# Designing a minibinder against FliE

The target is the flagellar hook-basal body complex protein FliE from Oscillospiraceae.

Target sequence: MLINEITPLSPLWETEKPEAKTETGFESMFGGIFKSAIDNVKETDAQKTQLQYLMATGQLDNPAELTLASSKYEMSVNLLVQLRNKAVEAYNEIMRISL

Starting binder: SSEERRAELEERIRTAKTLEEQLVAYRELLREILSDPDFDPTEARQLLRAARELAKEIVESATSPEEIRDALKYMAQVVALKKELKEREAEQNQ

Computed backbone of the complex, before any changes:
């Protein structure tokens, strides 16, 4: 069975407002949230790629499945990019302190 | 000896073919320096600044999910190095 995991938008950083700008808070950002986002991109990419192949070889009965898989992939990439940007912002702030 | 290890790591920095290899060598050199209770804090901070910029370059050049995962790991390692440097400086000032 293929599990189409929908990664929820976690309010973790909004609820607790973790101090991602500290060394401890930065390491916390690498926890399950980033792993889940990366895994979701890989899963949605694999699903999209398989359906693209089926379409190209005439084996896809319902083209709307490719459209949906493409949208899920795009959303997963957009989330990963947003999380990466937040990580870079936190990193820059933590490392900005004069050495 | 520590001097031989430092020279090895400095050579690895000079001969590194990727930013990642260079960052790993900077990280190991900084950790070697911090193992000496009489380390030079100015030298250590210079190395940390270099590692900081390398990790930033790595993450900014990352395009695939796997590259992003690896780059985030490197950023976390540099943040940990800053914490270790601050702790070792505090120990020197006791």
């Amino acid at each position: 069975m293929l599990i189409n995991e929908i990664t929820p938008l976690s309010p973790l950083w909004e609820t607790e407002k973790p101090e991602a700008k500290t060394e401890t808070g930065f390491e916390s950002m690498f926890g399950g949230i980033f792993k889940s986002a990366i895994d979701n991109v890989k899963e949605t990419d694999a699903q999209k790629t398989q359906l693209q192949y089926l379409m190209a070889t005439g084996q896809l009965d319902n083209p709307a499945e490719l459209t949906l898989a493409s949208s899920k992939y795009e959303m997963s990439v957009n989330l990963l990019v947003q999380l990466r940007n937040k990580a870079v912002e936190a990193y820059n702030e933590i490392m900005r302190i004069s050495l | 000896s520590s001097e031989e290890r430092r020279a090895e790591l400095e050579e690895r920095i000079r001969t590194a073919k990727t930013l990642e290899e260079q960052l790993v060598a900077y990280r190991e050199l900084l950790r070697e320096i911090l193992s000496d209770p009489d380390f030079d804090p100015t030298e250590a901070r210079q190395l940390l600044r270099a590692a900081r910029e390398l990790a930033k370059e790595i993450v900014e050049s990352a395009t695939s999910p796997e590259e992003i995962r690896d780059a985030l790991k490197y950023m976390a390692q540099v943040v940990a190095l800053k914490k270790e440097l601050k702790e070792r400086e505090a120990e020197q000032n006791q």

Every structure and binding outcome here is computed, and none is measured.

## Step 1

What happens when the starting binder, our first reference, takes Ala55Ser in helix 3 and Arg69Gln in helix 4?

Result: The variant scores level with the reference and is set aside. Ser55 adds a hydrogen bond to target Tyr91, but binder Arg52 loses its backbone bond to that residue. Gln69 still touches target Ile38 and removes a positive charge near target Lys42, with no net benefit.

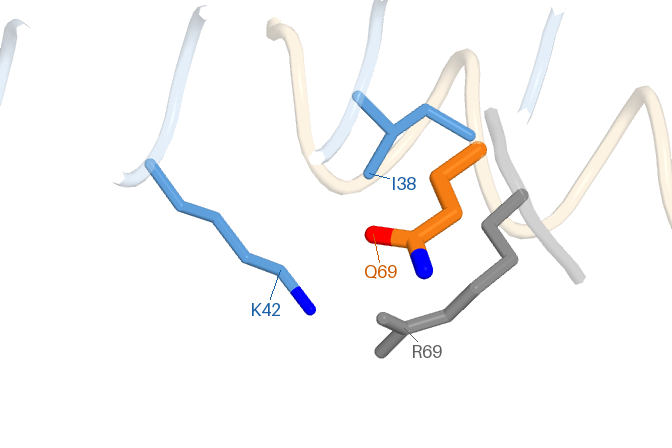
Arg69Gln beside target Ile38 and Lys42, with the old side chain gray, the new one orange and target residues blue. Here and below, any dashes link polar atoms that lie close in one sampled model; only those that persist from model to model count as bonds in the text.

## Step 2

How does the binder respond to Arg45Leu and Ala51Leu, both in helix 3?

Result: Predicted binding is essentially unchanged, so the reference stays. Like the residues they replace, Leu45 only grazes target Leu99 and Leu51 only grazes target Tyr91. Hydrophobic side chains probably offer little where they bury so little surface.

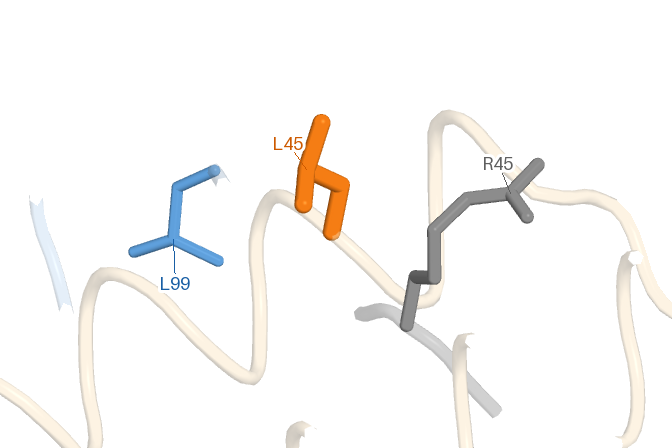
Arg45Leu near target Leu99.

## Step 3

What do Glu66Tyr and Ile68Gly do in helix 4?

Result: The variant scores far below the reference, and the model cannot place it reliably. Glu66 only brushes target Lys42, whereas Ile68 rests against target Leu80 and Arg84. Glycine removes that packing and can loosen a helix, making it the likelier cause, though neither substitution is tested alone.

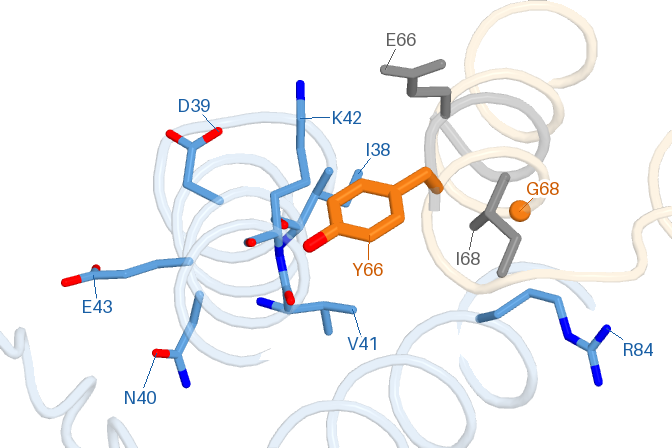
Ile68Gly and Glu66Tyr, laid onto the earlier pose, near target Ile38 to Glu43 and Arg84.

## Step 4

What follows from Arg45Lys in helix 3 together with Glu66Arg in helix 4?

Result: This pair is predicted to boost binding, and it becomes the reference. The old residues skim target Leu99 and Lys42, respectively, and neither replacement touches the target consistently. The contacts do not explain the gain.

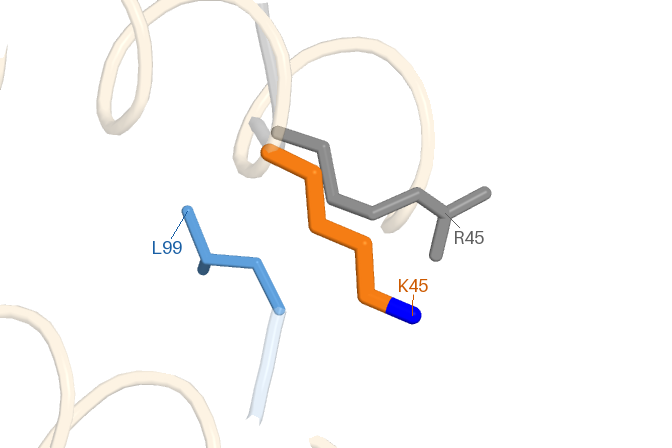
Arg45Lys near target Leu99.

## Step 5

How does the binder fare with Lys56Ile in helix 3 and Ala62Phe in the following loop?

Result: It is expected to be a weaker binder, and the reference stands. Lys56 lightly touches target Tyr91 and Asn92, while Ile56 packs against Tyr91. Phe62 keeps alanine's backbone hydrogen bond to target Arg84. Binder Arg52, however, loses its bond to the target's Met95 backbone and its contact with Leu99, which may outweigh the new packing.

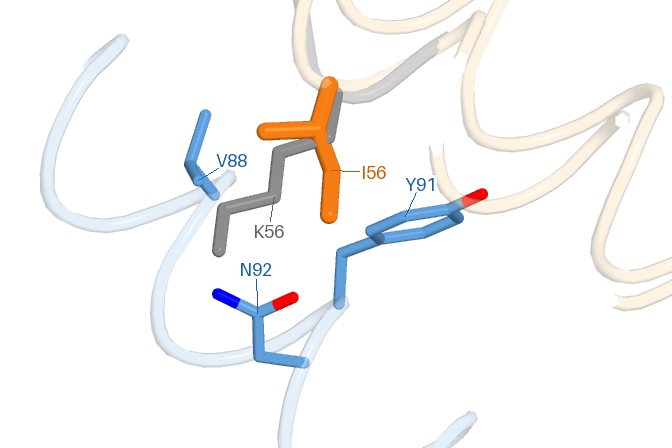
Lys56Ile near target Val88, Tyr91 and Asn92, with the old binder laid onto the new pose.

## Step 6

What about Lys56Ala in helix 3 with Lys82Phe in helix 4?

Result: By the model, this variant is less likely to bind, and it is dropped. Ala56 settles against target Tyr91. Lys82 forms a salt bridge with target Glu23 and a hydrogen bond to the target's Ile94 backbone; phenylalanine packs in the same area but can make neither. Binder Leu48 and Arg52 also lose contacts with target Met95, so the cost may be shared.

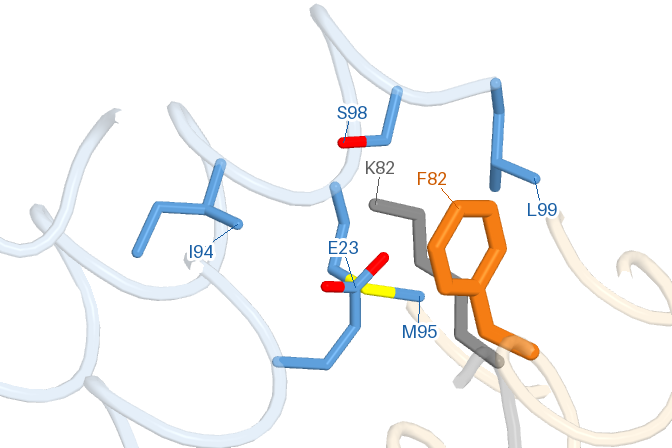
Lys82Phe among target Glu23, Ile94, Met95, Ser98 and Leu99.

## Step 7

Where do Arg69Val and Ala76Met, both in helix 4, leave the binder?

Result: It scores about the same, and the reference is kept. Val69 preserves the contact with target Ile38 without a charge near target Lys42. Ala76 touches target Phe30, while the longer methionine meets Phe26 and Glu27 instead. As in step 1, a pair that relieves the apparent repulsion brings no advantage.

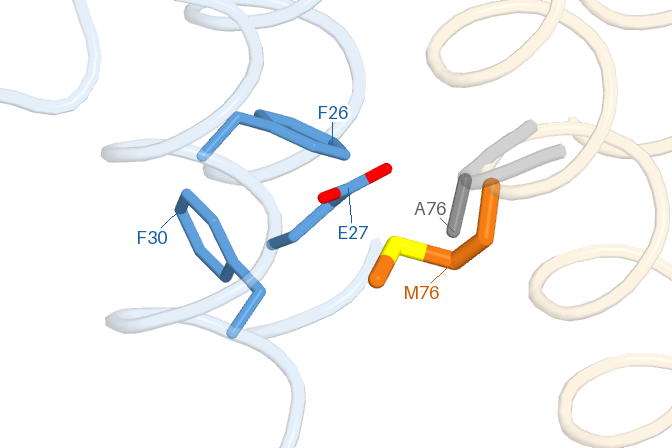
Ala76Met beside target Phe26, Glu27 and Phe30.

## Step 8

What is the effect of Leu72Gln and Lys86Arg in helix 4?

Result: Predicted binding holds steady, and neither substitution is retained. Leu72 lies against target Phe30 and Phe34, and glutamine keeps only Phe34, suggesting that the Phe30 contact is dispensable. Arg86, positive like lysine, preserves the salt bridge to target Glu23.

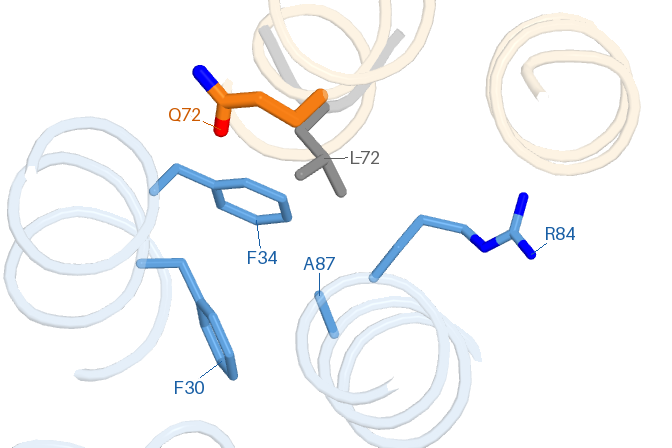
Leu72Gln near target Phe30, Phe34, Arg84 and Ala87.

## Step 9

What comes of Arg52Met in helix 3 and Lys82Tyr in helix 4?

Result: The variant scores below the reference and is discarded. Met52 still packs against target Tyr91 and Met95, but lacks arginine's bond to the Met95 backbone and its reach to Leu99. Tyr82 gains a hydrogen bond to target Ser98 while giving up the Glu23 salt bridge and the Ile94 backbone bond. Long, positive side chains may suit this end of the target because they can both pack and donate hydrogen bonds.

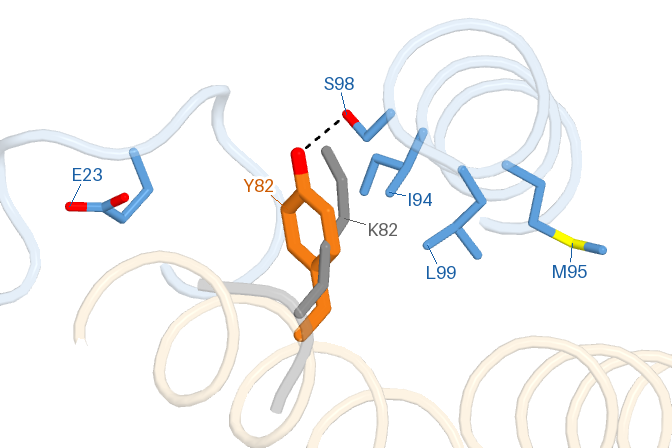
Lys82Tyr among target Glu23, Ile94, Met95, Ser98 and Leu99.

## Step 10

And if Arg52Met is paired with Ala76Glu in helix 4?

Result: The combination is predicted to diminish binding, leaving the reference in place. Met52 gives up the same contacts as before, and Glu76 loses alanine's contact with target Phe30. Two setbacks sharing Arg52Met point toward the arginine, although its partners could contribute.

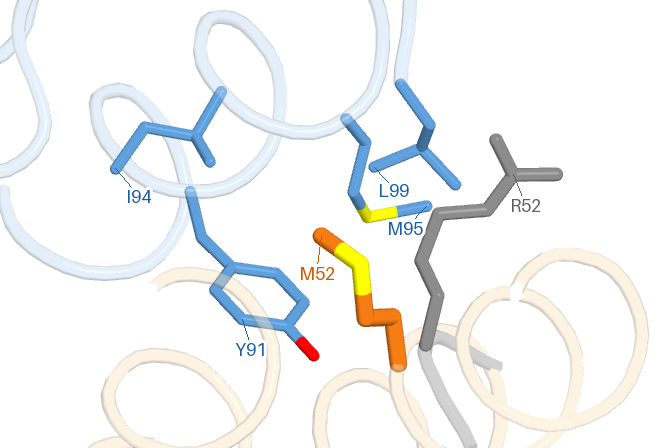
Arg52Met beside target Tyr91, Ile94, Met95 and Leu99.

## Step 11

How do Ala62Gly in the loop and Ala76Lys in helix 4 affect the binder?

Result: The model finds it less likely to bind, so the reference remains. Lys76 keeps the contact with target Phe30. Gly62 loses the backbone hydrogen bond to target Arg84, as does nearby binder Val59. A more flexible loop may hold these backbone groups less well.

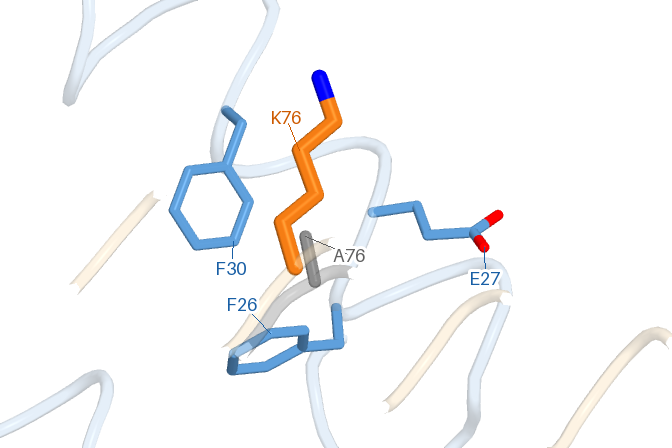
Ala76Lys near target Phe26, Glu27 and Phe30.

## Step 12

What happens with Ala51Tyr in helix 3 and Val79Ile in helix 4?

Result: A much weaker binder is expected, with no dependable bound structure, and it is set aside. Ala51 hardly reaches target Tyr91, while Val79 sits among target Glu23, Phe26 and Tyr91. Either larger side chain could crowd the fit. Leucine is tolerated at 51 in step 2, but tyrosine is bulkier, so the cause remains open.

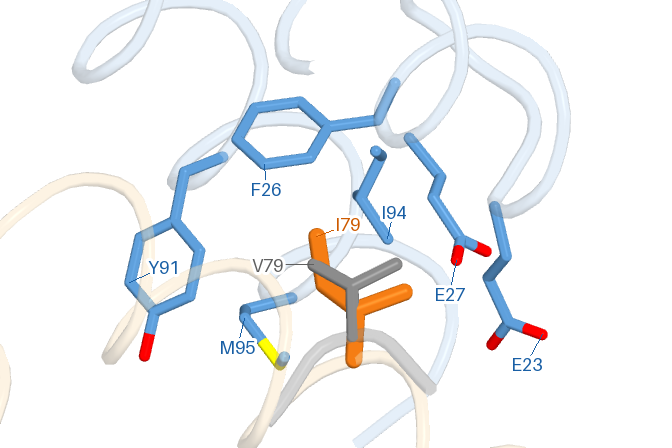
Val79Ile among target Glu23, Phe26, Glu27, Tyr91, Ile94 and Met95.

## Step 13

What do Val59Ala in helix 3 and Leu72Ile in helix 4 bring?

Result: The variant scores above the reference and replaces it. Val59 packs against target Arg84 and Val88, which alanine only skims. Ile72 keeps target Phe34 and lets go of Phe30. Meanwhile, binder Ile68 gains contact with target Phe34, and binder Ala76 with target Glu27. The helices may settle more comfortably, but neither substitution can be credited alone.

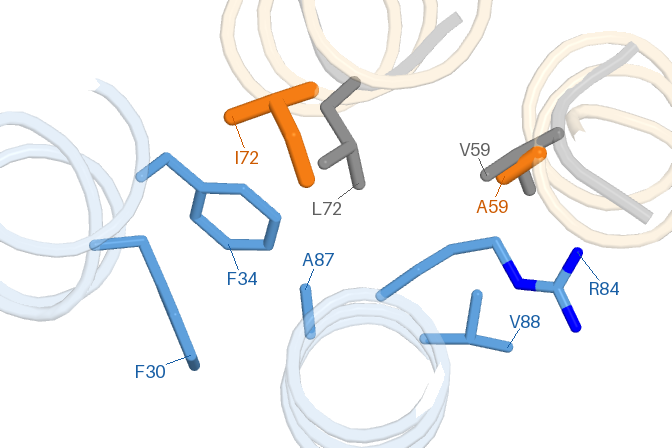
Leu72Ile and Val59Ala near target Phe30, Phe34, Arg84, Ala87 and Val88.

## Step 14

What if Glu60Arg in helix 3 accompanies Ala76Lys in helix 4?

Result: The two designs score alike, and the reference stays. Arg60 loses the backbone hydrogen bond to target Arg84. Ala76 now touches target Phe26 and Glu27, and lysine keeps only Phe26. Its tolerance here hints that Ala62Gly is the costlier substitution in step 11, though the reference has since changed.

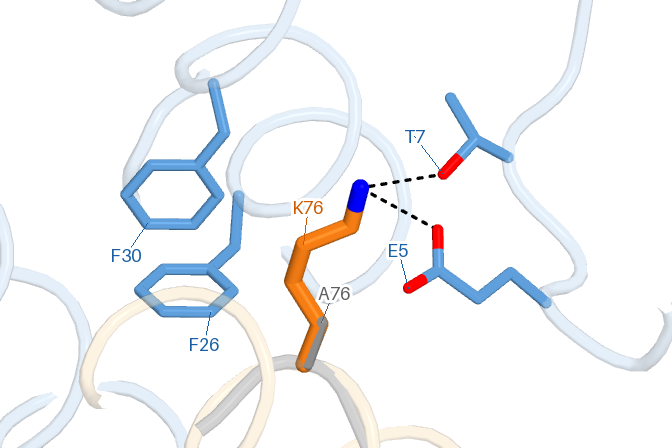
Ala76Lys near target Glu5, Thr7, Phe26 and Phe30, with the old binder laid onto the new pose.

## Step 15

How does helix 4 respond to Arg66Glu, which restores the starting residue, and Ala76Gly?

Result: By the model, the variant is more likely to bind, and it becomes the reference. Arg66 has no lasting target contact, whereas Glu66 brushes target Lys42, a compatible charge. Gly76 only grazes target Phe26 and Glu27, where alanine packs. These contacts do not explain the gain well, especially since the opposite change at 66 is part of the improvement in step 4.

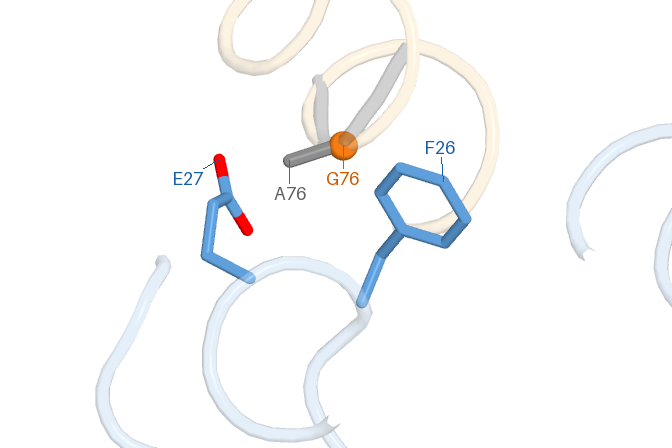
Ala76Gly beside target Phe26 and Glu27, with the old binder laid onto the new pose.

## Step 16

What is the outcome of Arg52Ala and Ala55Pro in helix 3?

Result: These substitutions are predicted to diminish binding and are dropped. Ala52 keeps the backbone hydrogen bond to target Tyr91 but loses arginine's packing against Tyr91, Met95 and Leu99. Pro55, like alanine, scarcely touches Tyr91, and it may distort the helix. Binder Glu60 also loses its backbone bond to target Arg84.

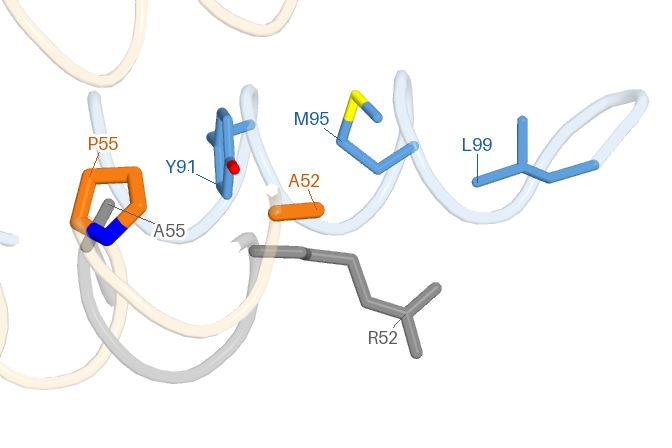
Arg52Ala and Ala55Pro near target Tyr91, Met95 and Leu99.

## Step 17

What do Glu28Gln in helix 2 and Glu60Leu in helix 3 change?

Result: The variant scores on a par with the reference, which is kept. Position 28 makes no regular target contact with either residue. Leu60 retains the backbone bond to target Arg84, which needs no particular side chain, and adds packing against target Val88 without evident benefit.

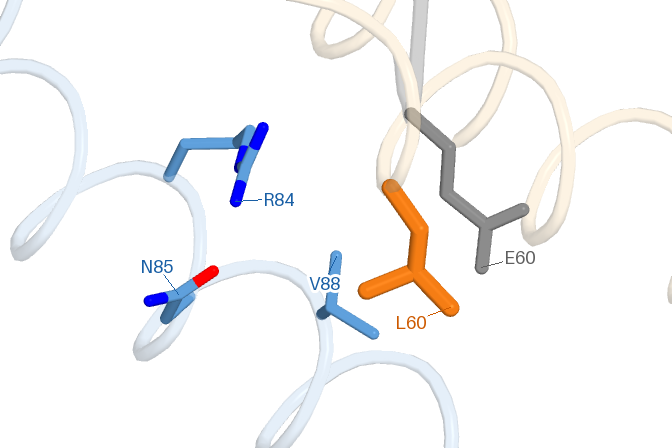
Glu60Leu near target Arg84, Asn85 and Val88.

## Step 18

What follows from Val24Ile in helix 2 and Lys45Arg in helix 3?

Result: Predicted binding is much the same, and the reference stands. Neither position holds a contact with the target before or after, and both substitutions preserve the side chain's chemical character.

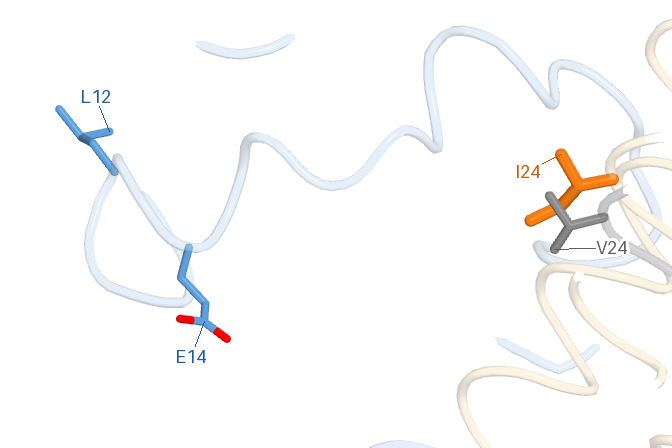
Val24Ile with target Leu12 and Glu14.

## What the predictions favor

The best design comes from step 15 and carries Arg45Lys, Val59Ala, Leu72Ile and Ala76Gly. It scores far above the starting binder, and its modelled interface is confident.

Final binder: SSEERRAELEERIRTAKTLEEQLVAYRELLREILSDPDFDPTEAKQLLRAARELAKEIAESATSPEEIRDAIKYMGQVVALKKELKEREAEQNQ

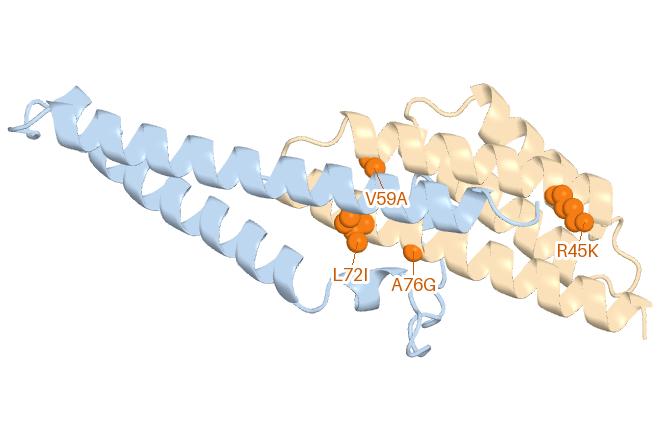
The final complex, with the target pale blue, the binder pale orange and side chains that differ from the start as orange spheres.

The predictions favor a hydrophobic face on binder helix 4. Pro65 and Ile68 cover target Leu80, Ile68 and Ile72 meet target Phe34, and Met75, Val78 and Val79 surround target Tyr91. Near the target's C-terminus, binder Leu48 packs against Met95 and Leu99, and long, positive side chains are favored at binder positions 52 and 82. Arg52 lies along target Tyr91, Met95 and Leu99, while Lys82 bonds to the target backbone at Ile94 and Ile97.

The backbone of binder Ala59, Glu60 and Ala62 holds target Arg84. Small residues at binder positions 59 and 76 belong to the best design, though 76 also tolerates larger ones, and 60 and 69 accept varied chemistry.

The predictions discourage replacing binder Arg52, Lys56 or Lys82 with uncharged residues, or introducing glycine at 62 or proline at 55. They weigh most heavily against Ile68Gly with Glu66Tyr, and Ala51Tyr with Val79Ile. Because every substitution is made alongside another, each warning about a single position remains an inference.